# Designing a nanobody against a cysteine-rich CPCC domain protein

The target was a cysteine-rich CPCC domain-containing protein from Alphaproteobacteria.

Target sequence: MDQFLFACPCCQFPTLSERGSYDICTICWWEDDGQDNETANQVWGGPNGPYSLARARTNFKRHGHMYDVGKGIDVVENPSRARKELLRYVDSVESAAKIELELLFRLLEKERLSR

Starting nanobody (numbered sequentially along the chain): DVQLVESGGGLVQAGGSLRLSCAASGFTFSNYGMYWGRQAPGKGREWVSGITDIRGIAAYASSVKGRFTISRDNAKNTLYLQMNNLKPEDTALYYCVKGGEYWFVAVNLDAGADYWGQGTQVTVSS

Predicted starting complex, target first:
């Protein structure tokens, strides 16, 4: 594997091919506008609306995406079977603190195809 | 000034264990992903393992999965690699690597590394 991956600043899963390019993390749905730990308590507006990175991180820990309950887009509010499977694996990583990269990438692709 | 100082290498019999440490200074350690790389004689550099900054989430190269464990202690600015069930093919100079913020996996460490330590030698005899 000859590629560089970046952890999403919200969920820390390696879902981004570069930082600050407004790519959407397909796990937590944070759109990467370049916010980092130093700016995490600020609300920048734009694609992430009223959410600071810190609030998005808290929401992700509570319910698996960046939005307040009931305020998210359909993908996160009405998850497909493939997305439920992906989120089950994501929850297991929380306790194990270890990612099996090949499994993660298969689950991400399956979720992408389900949309 | 960024400094990464590795220690804990040595000569060990196959099947044995070693624990490497990397003392970091000159940057806010907790803001960066940290990595171990290695270089065996006559081979290029190989990514071994990485660990994220906030949640301490780890990933491993397939060659070491199940045998090596990366960890970090942000209070001590120290990165660790616990190496169990060592094999002769693990013989290499092991490097501590500082990545950029949120840098996670870099198979080609020459292209992506911000800073490398001097390395600590691990030699596994049969």
């Amino acid at each position: 594997m000859d590629q560089f991956l970046f952890a999403c600043p919200c969920c820390q899963f390696p879902t981004l091919s570069e930082r600050g390019s407004y790519d959407i993390c397909t796990i937590c749905w944070w759109e990467d506008d370049g916010q980092d730990n130093e700016t995490a308590n600020q609300v920048w507006g734009g694609p992430n609306g009223p959410y600071s990175l810190a609030r998005a991180r808290t929401n992700f820990k509570r319910h698996g995406h960046m939005y307040d309950v009931g305020k998210g887009i359909d993908v996160v509010e009405n998850p497909s079977r493939a997305r439920k499977e992906l989120l089950r694996y994501v929850d297991s990583v929380e306790s194990a603190a270890k990612i099996e990269l090949e499994l993660l990438f298969r689950l991400l692709e399956k979720e992408r195809l389900s949309r | 000034d960024v400094q990464l100082v590795e220690s804990g290498g040595g000569l060990v019999q196959a099947g044995g264990s070693l624990r490497l440490s990397c003392a970091a200074s000159g940057f806010t350690f907790s803001n960066y992903g940290m990595y171990w790389g290695r270089q065996a004689p006559g081979k290029g550099r190989e990514w071994v393992s990485g660990i994220t900054d906030i949640r301490g989430i780890a990933a491993y190269a397939s060659s070491v999965k199940g045998r090596f464990t990366i960890s970090r202690d942000n209070a001590k600015n120290t990165l660790y690699l616990q190496m169990n069930n060592l094999k002769p093919e693990d013989t290499a100079l092991y490097y501590c690597v500082k990545g950029g913020e949120y840098w996670f996996v870099a198979v080609n460490l020459d292209a992506g590394a911000d800073y490398w330590g001097q390395g600590t030698q691990v030699t596994v005899s049969s």

All structures and mutational effects described here were computed, and none was measured experimentally.

## 1. G56V/V105I

In the starting nanobody, the first parent, G56 in CDR2 grazed target A97, and V105 in CDR3 grazed target F4 and L5. The mutant was predicted to bind more weakly and was dropped. It could not be placed reliably on the target, and the faint original contacts did not explain why.

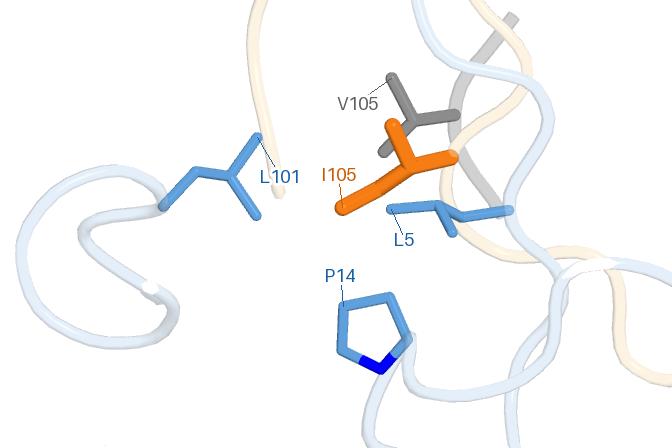
V105I near target L5, P14 and L101, with the old side chain gray, the new one orange and target residues blue. These views use one predicted model apiece and draw its polar contacts as dashes; the text counts only contacts that most of the models share.

## 2. T52N/V105G/V107I/G112P

T52 in CDR2 hydrogen-bonded to target Q12. In CDR3, V105 brushed target F4 and L5, V107 lay against target M1 and D2, and G112 had no stable partner. The predicted effect was strongly negative, and the parent stayed. No dependable binding mode emerged. Asparagine may have misplaced the bond to Q12, or swapping glycine and proline into the loop may have reshaped CDR3.

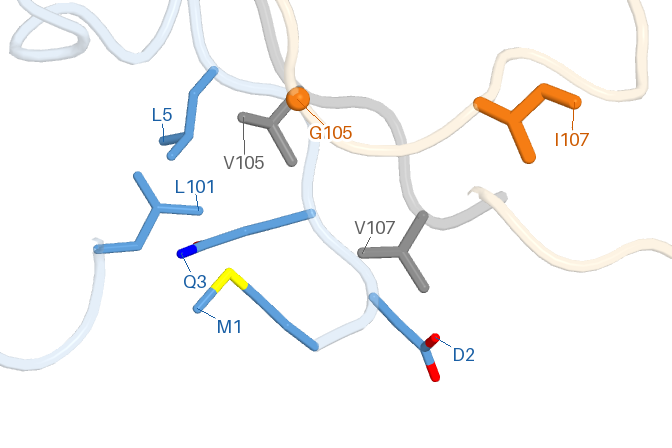
V105G and V107I, overlaid on the parent's pose, near target M1, D2, Q3 and L5.

## 3. D53V/F104L

D53 in CDR2 hydrogen-bonded to target Q12 and N37. F104 in CDR3 paired its backbone with target L5 and nestled among target F6, A7, P14, I99 and L101. These mutations were expected to hurt badly and were discarded. The mutant's placement was uncertain, but valine cannot form side-chain hydrogen bonds, and leucine may have filled the hydrophobic patch less well.

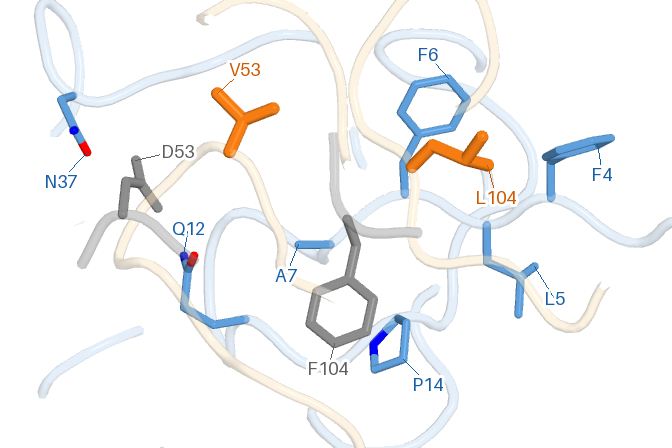
F104L and D53V with target F6, A7, Q12, P14 and N37.

## 4. D53T/I54Y

Next to D53 and its bonds to target Q12 and N37, binder I54 only skimmed the same residues. The pair was predicted to be deleterious, so the parent remained. No reliable complex was obtained. A threonine hydroxyl may be a poor substitute for a carboxylate, although the bulky tyrosine could also have been responsible.

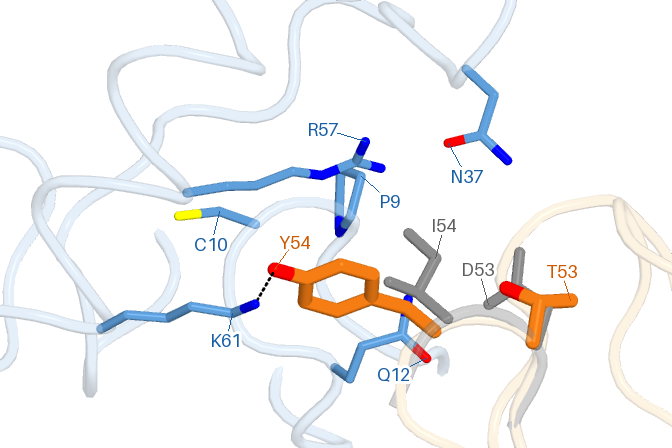
I54Y and D53T near target Q12, N37 and R57.

## 5. N31L/D53W

N31 in CDR1 lightly touched target N37, which binder D53 engaged along with target Q12. This mutant was predicted to bind far more weakly and was set aside. Its position was unresolved. Tryptophan plausibly crowded a polar site suited to a small hydrogen-bond acceptor.

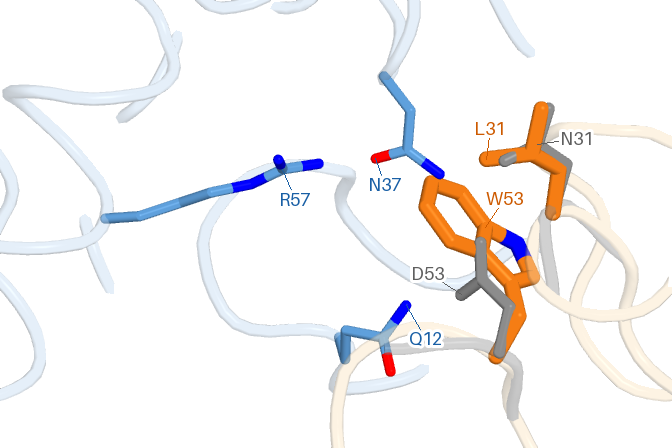
D53W and N31L, overlaid on the parent's pose, with target Q12, N37 and R57.

## 6. T52N/N108L

T52 made its hydrogen bond to target Q12, whereas N108 in CDR3 had no lasting contact. The predicted effect was strongly negative, leaving the parent in place. The model settled on no clear arrangement. T52N was shared with mutant 2, which suggested that threonine's geometry mattered, though the mutation was never tested alone.

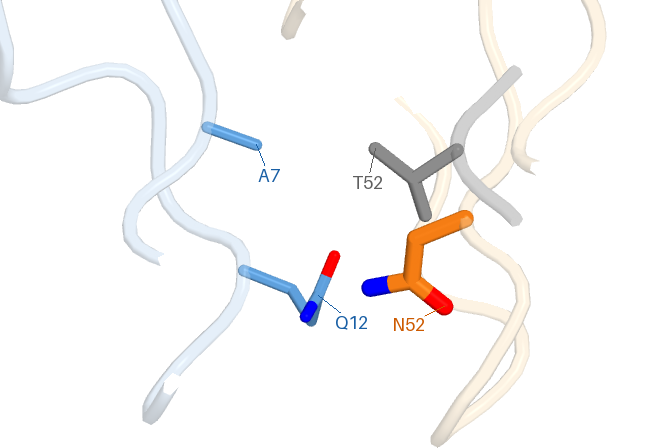
T52N beside target A7 and Q12.

## 7. N31T/F104K

Binder N31 grazed target N37, and binder F104 occupied the patch around target P14, I99 and L101. The combination was expected to hurt greatly and was not kept. No trustworthy structure resulted, but placing a charged lysine among nonpolar side chains was a likely cost.

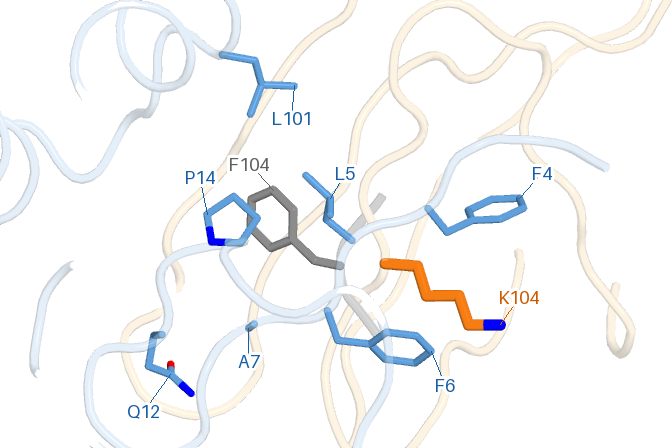
F104K among target F6, A7, P14 and L101.

## 8. I57L/W103G

I57 in CDR2 rested on target V93 and I99, and W103 in CDR3 rested on target F6. The mutant was predicted to bind more tightly and became the parent.

Binder L57 retained both contacts and added target Q12, F13 and A97. G103 made no consistent contact, and binder F104 lost its backbone bond to target L5. Leucine branches farther from the backbone than isoleucine, which may have let it cover more surface. A benefit from removing tryptophan could not be excluded.

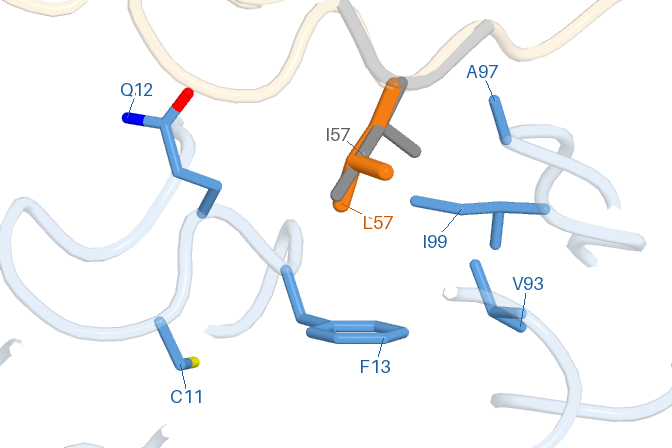
I57L with target Q12, F13, V93, A97 and I99.

## 9. T52Y/R55T

Both CDR2 residues, T52 and R55, packed against target Q12 and hydrogen-bonded to it, R55 through its backbone. R55 also bonded to the backbone of target C11. The mutations were predicted to be highly deleterious, and the parent was retained. The mutant had no credible placement. Tyrosine may have been too large beside Q12, and threonine lacked arginine's reach.

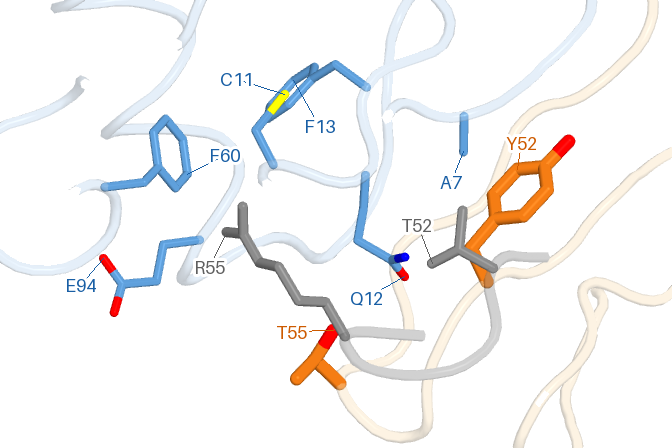
T52Y and R55T, overlaid on the parent's pose, near target C11, Q12 and E94.

## 10. G56N/E101P/Y102F/F104A

Binder G56 skimmed target A97. In CDR3, E101 sat against the like-charged target D36, Y102 lay on target P9, R19, Q35 and D36, and F104 touched target A7 and P14. The predicted effect was strongly positive, and all four mutations were carried forward.

CDR3 now met the target differently. F102 packed against target P14 and I99 and formed a backbone bond to target L5, much as F104 had originally. P101 met target F6, A104 had no steady partner, and N56 still only skimmed A97. Binder N31 also gained packing on target N37.

Removing the acid probably relieved repulsion, while a ring without a hydroxyl suited the nonpolar patch. With F102 there, position 104 apparently no longer needed its own ring. No single mutation could be credited.

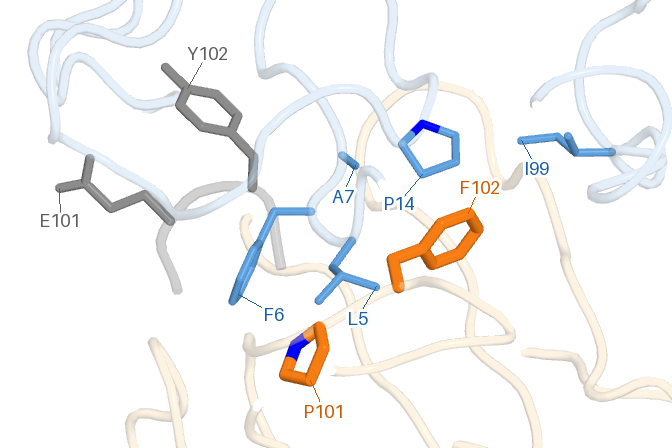
Y102F and E101P, with the old binder overlaid on the new pose, near target L5, F6, P14 and I99.

## 11. F102L/V105I

Binder F102 held target L5, P14 and I99, while binder V105 leaned on target Q3. The mutant was predicted to bind more weakly and was dropped. L102 lay against target P9, R19 and D36 instead, and I105 merely brushed the hydrophobic patch. Leucine may have been unable to anchor the loop there, although V105I, also present in mutant 1, may have contributed.

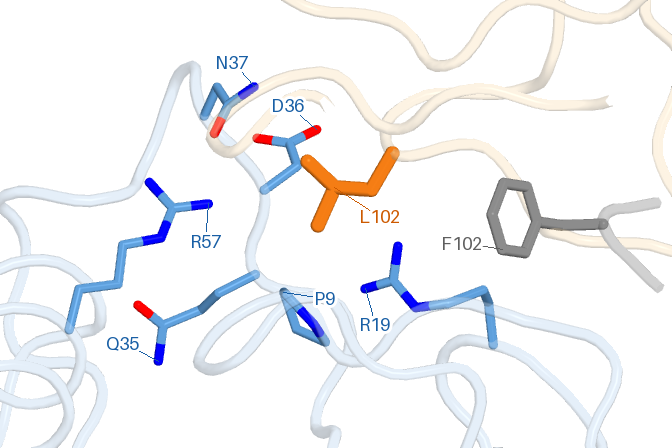
F102L, with the old binder overlaid on the new pose, near target P9, R19 and D36.

## 12. N31R/D53Y

Binder N31 now packed against target N37 and bonded to it through its backbone, while binder D53 bonded to target Q12 and N37. The predicted effect was strongly negative, so the parent stood. The complex could not be modelled with confidence. As with valine, threonine and tryptophan at 53, losing the carboxylate was a plausible cause.

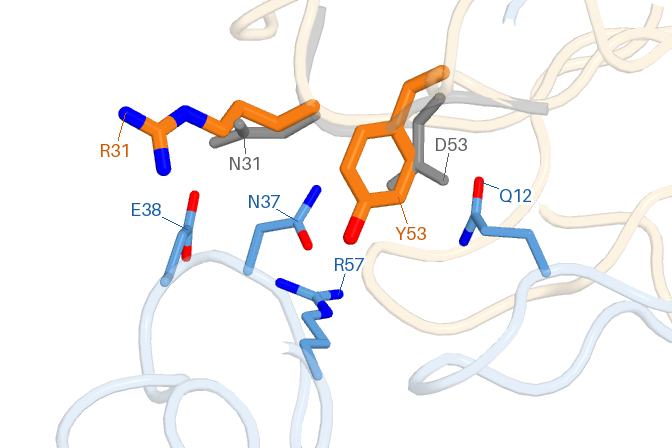
D53Y and N31R, overlaid on the parent's pose, with target Q12, N37, E38 and R57.

## 13. N31S/A59F

Binder N31 engaged target N37, and A59 in CDR2 touched target L101. The changes were expected to hurt severely and were discarded. No convincing orientation was found. Phenylalanine may not have fitted where a methyl group already reached the target, and serine offered less packing surface.

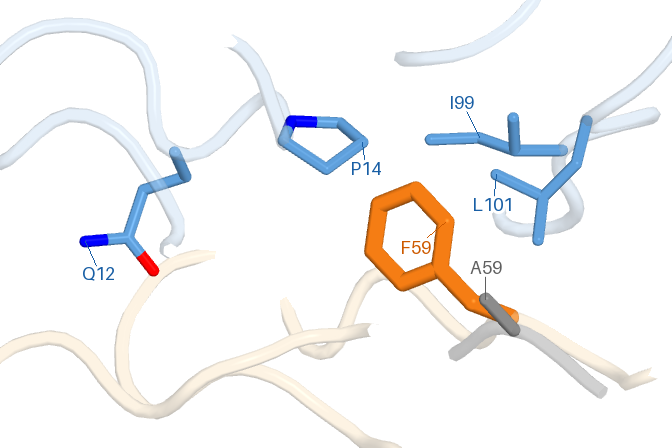
A59F near target P14, I99 and L101.

## 14. N31Y/A111M

Binder N31 had its packing and backbone bond with target N37, and A111 in CDR3 contacted target F6. The pair was predicted to be beneficial, and this mutant became the parent.

Y31 preserved the interactions with N37 and extended to target E38, while M111 lay against target R19. The nanobody also shifted, bringing its L57 back against target V93 and its F102 onto target L101. The larger side chains may have broadened the interface, but their contributions could not be separated from each other or from the shift.

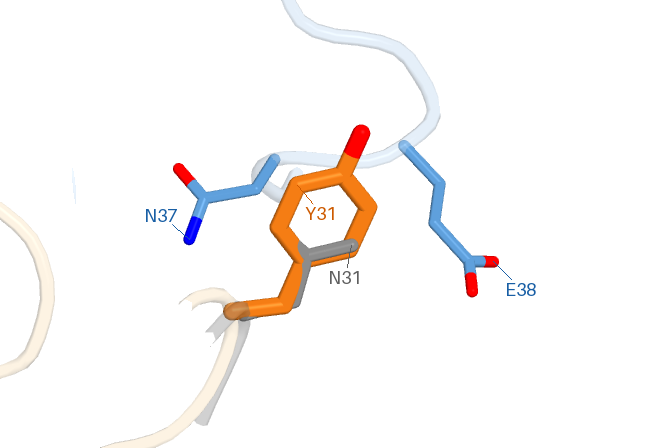
N31Y beside target N37 and E38.

## 15. I54Q/R55N

Both CDR2 residues bonded to target Q12 through their backbones. I54 also packed against target R57, while R55 lay on Q12 and formed a salt bridge with target E94. The mutant was predicted to bind much more weakly and was not adopted. Its binding mode was uncertain. Asparagine, like threonine earlier, lacked arginine's length and charge, and glutamine may have packed less well than isoleucine.

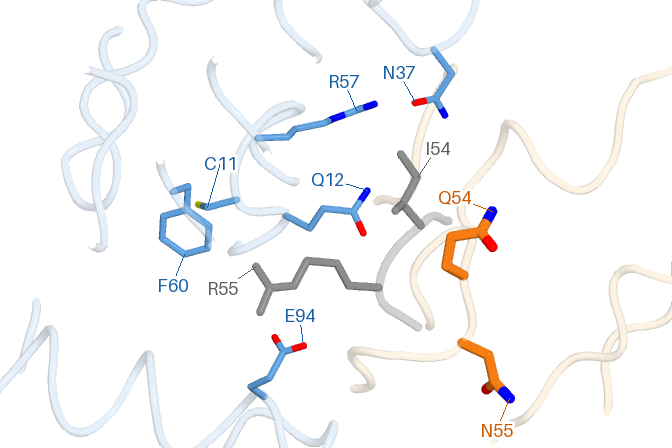
I54Q and R55N, overlaid on the parent's pose, with target Q12, R57 and E94.

## 16. Y31D/L57I/A58M/F102P

Binder Y31 contacted target N37 and E38, and binder L57 covered target F13, V93, A97 and I99. A58 in CDR2 paired its backbone with target A97 and I99, while binder F102 sat among target A7, P14, I99 and L101. The set was predicted to be highly deleterious, and the parent was kept. No reliable structure emerged. Likely costs included losing the ring at 102 and placing an acid near target E38.

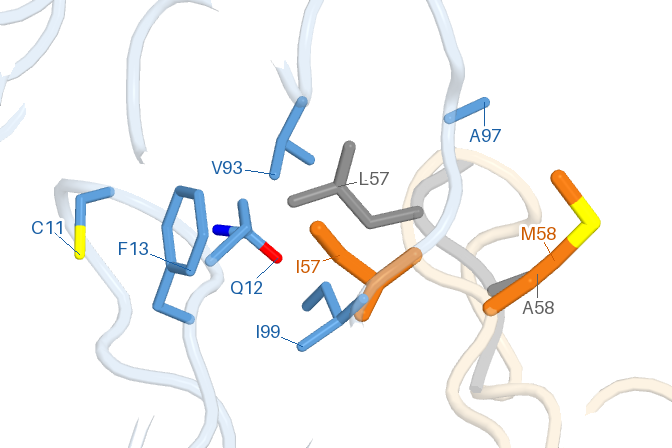
L57I and A58M near target F13, V93, A97 and I99.

## The final design and what the target wants

Mutant 14 was the best design, predicted to bind far more tightly than the start, with a confidently modelled interface. It carried N31Y/G56N/I57L/E101P/Y102F/W103G/F104A/A111M.

Final sequence: DVQLVESGGGLVQAGGSLRLSCAASGFTFSYYGMYWGRQAPGKGREWVSGITDIRNLAAYASSVKGRFTISRDNAKNTLYLQMNNLKPEDTALYYCVKGGPFGAVAVNLDMGADYWGQGTQVTVSS

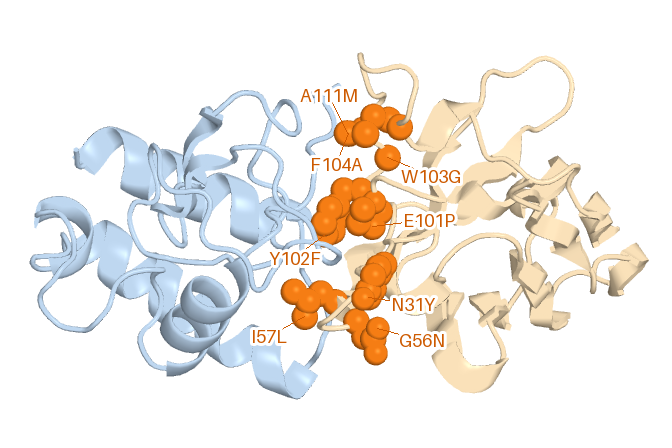
The final complex, with the target pale blue, the binder pale orange and side chains that differ from the start as orange spheres.

The predictions favored a CDR2 that kept its hydrogen bonds around target Q12 and N37. This meant small polar side chains at binder T52 and D53, a nonpolar I54, and a long, positive R55 reaching target E94. Binder A58 paired its backbone with target A97 and I99, and framework K65 formed a salt bridge with target E100.

On the target's hydrophobic surface, the predictions favored binder L57 against F13, V93 and I99, and binder F102 against A7, P14, I99 and L101, flanked by the compact P101 and A104. Binder Y31 and M111 extended the edges to target E38 and R19.

The predictions argued against replacing binder T52, D53 or R55, enlarging A59, putting charge in the hydrophobic patch or an acid beside target D36, and leaving the patch without an aromatic ring. Because every mutant combined mutations, these preferences remain inferences.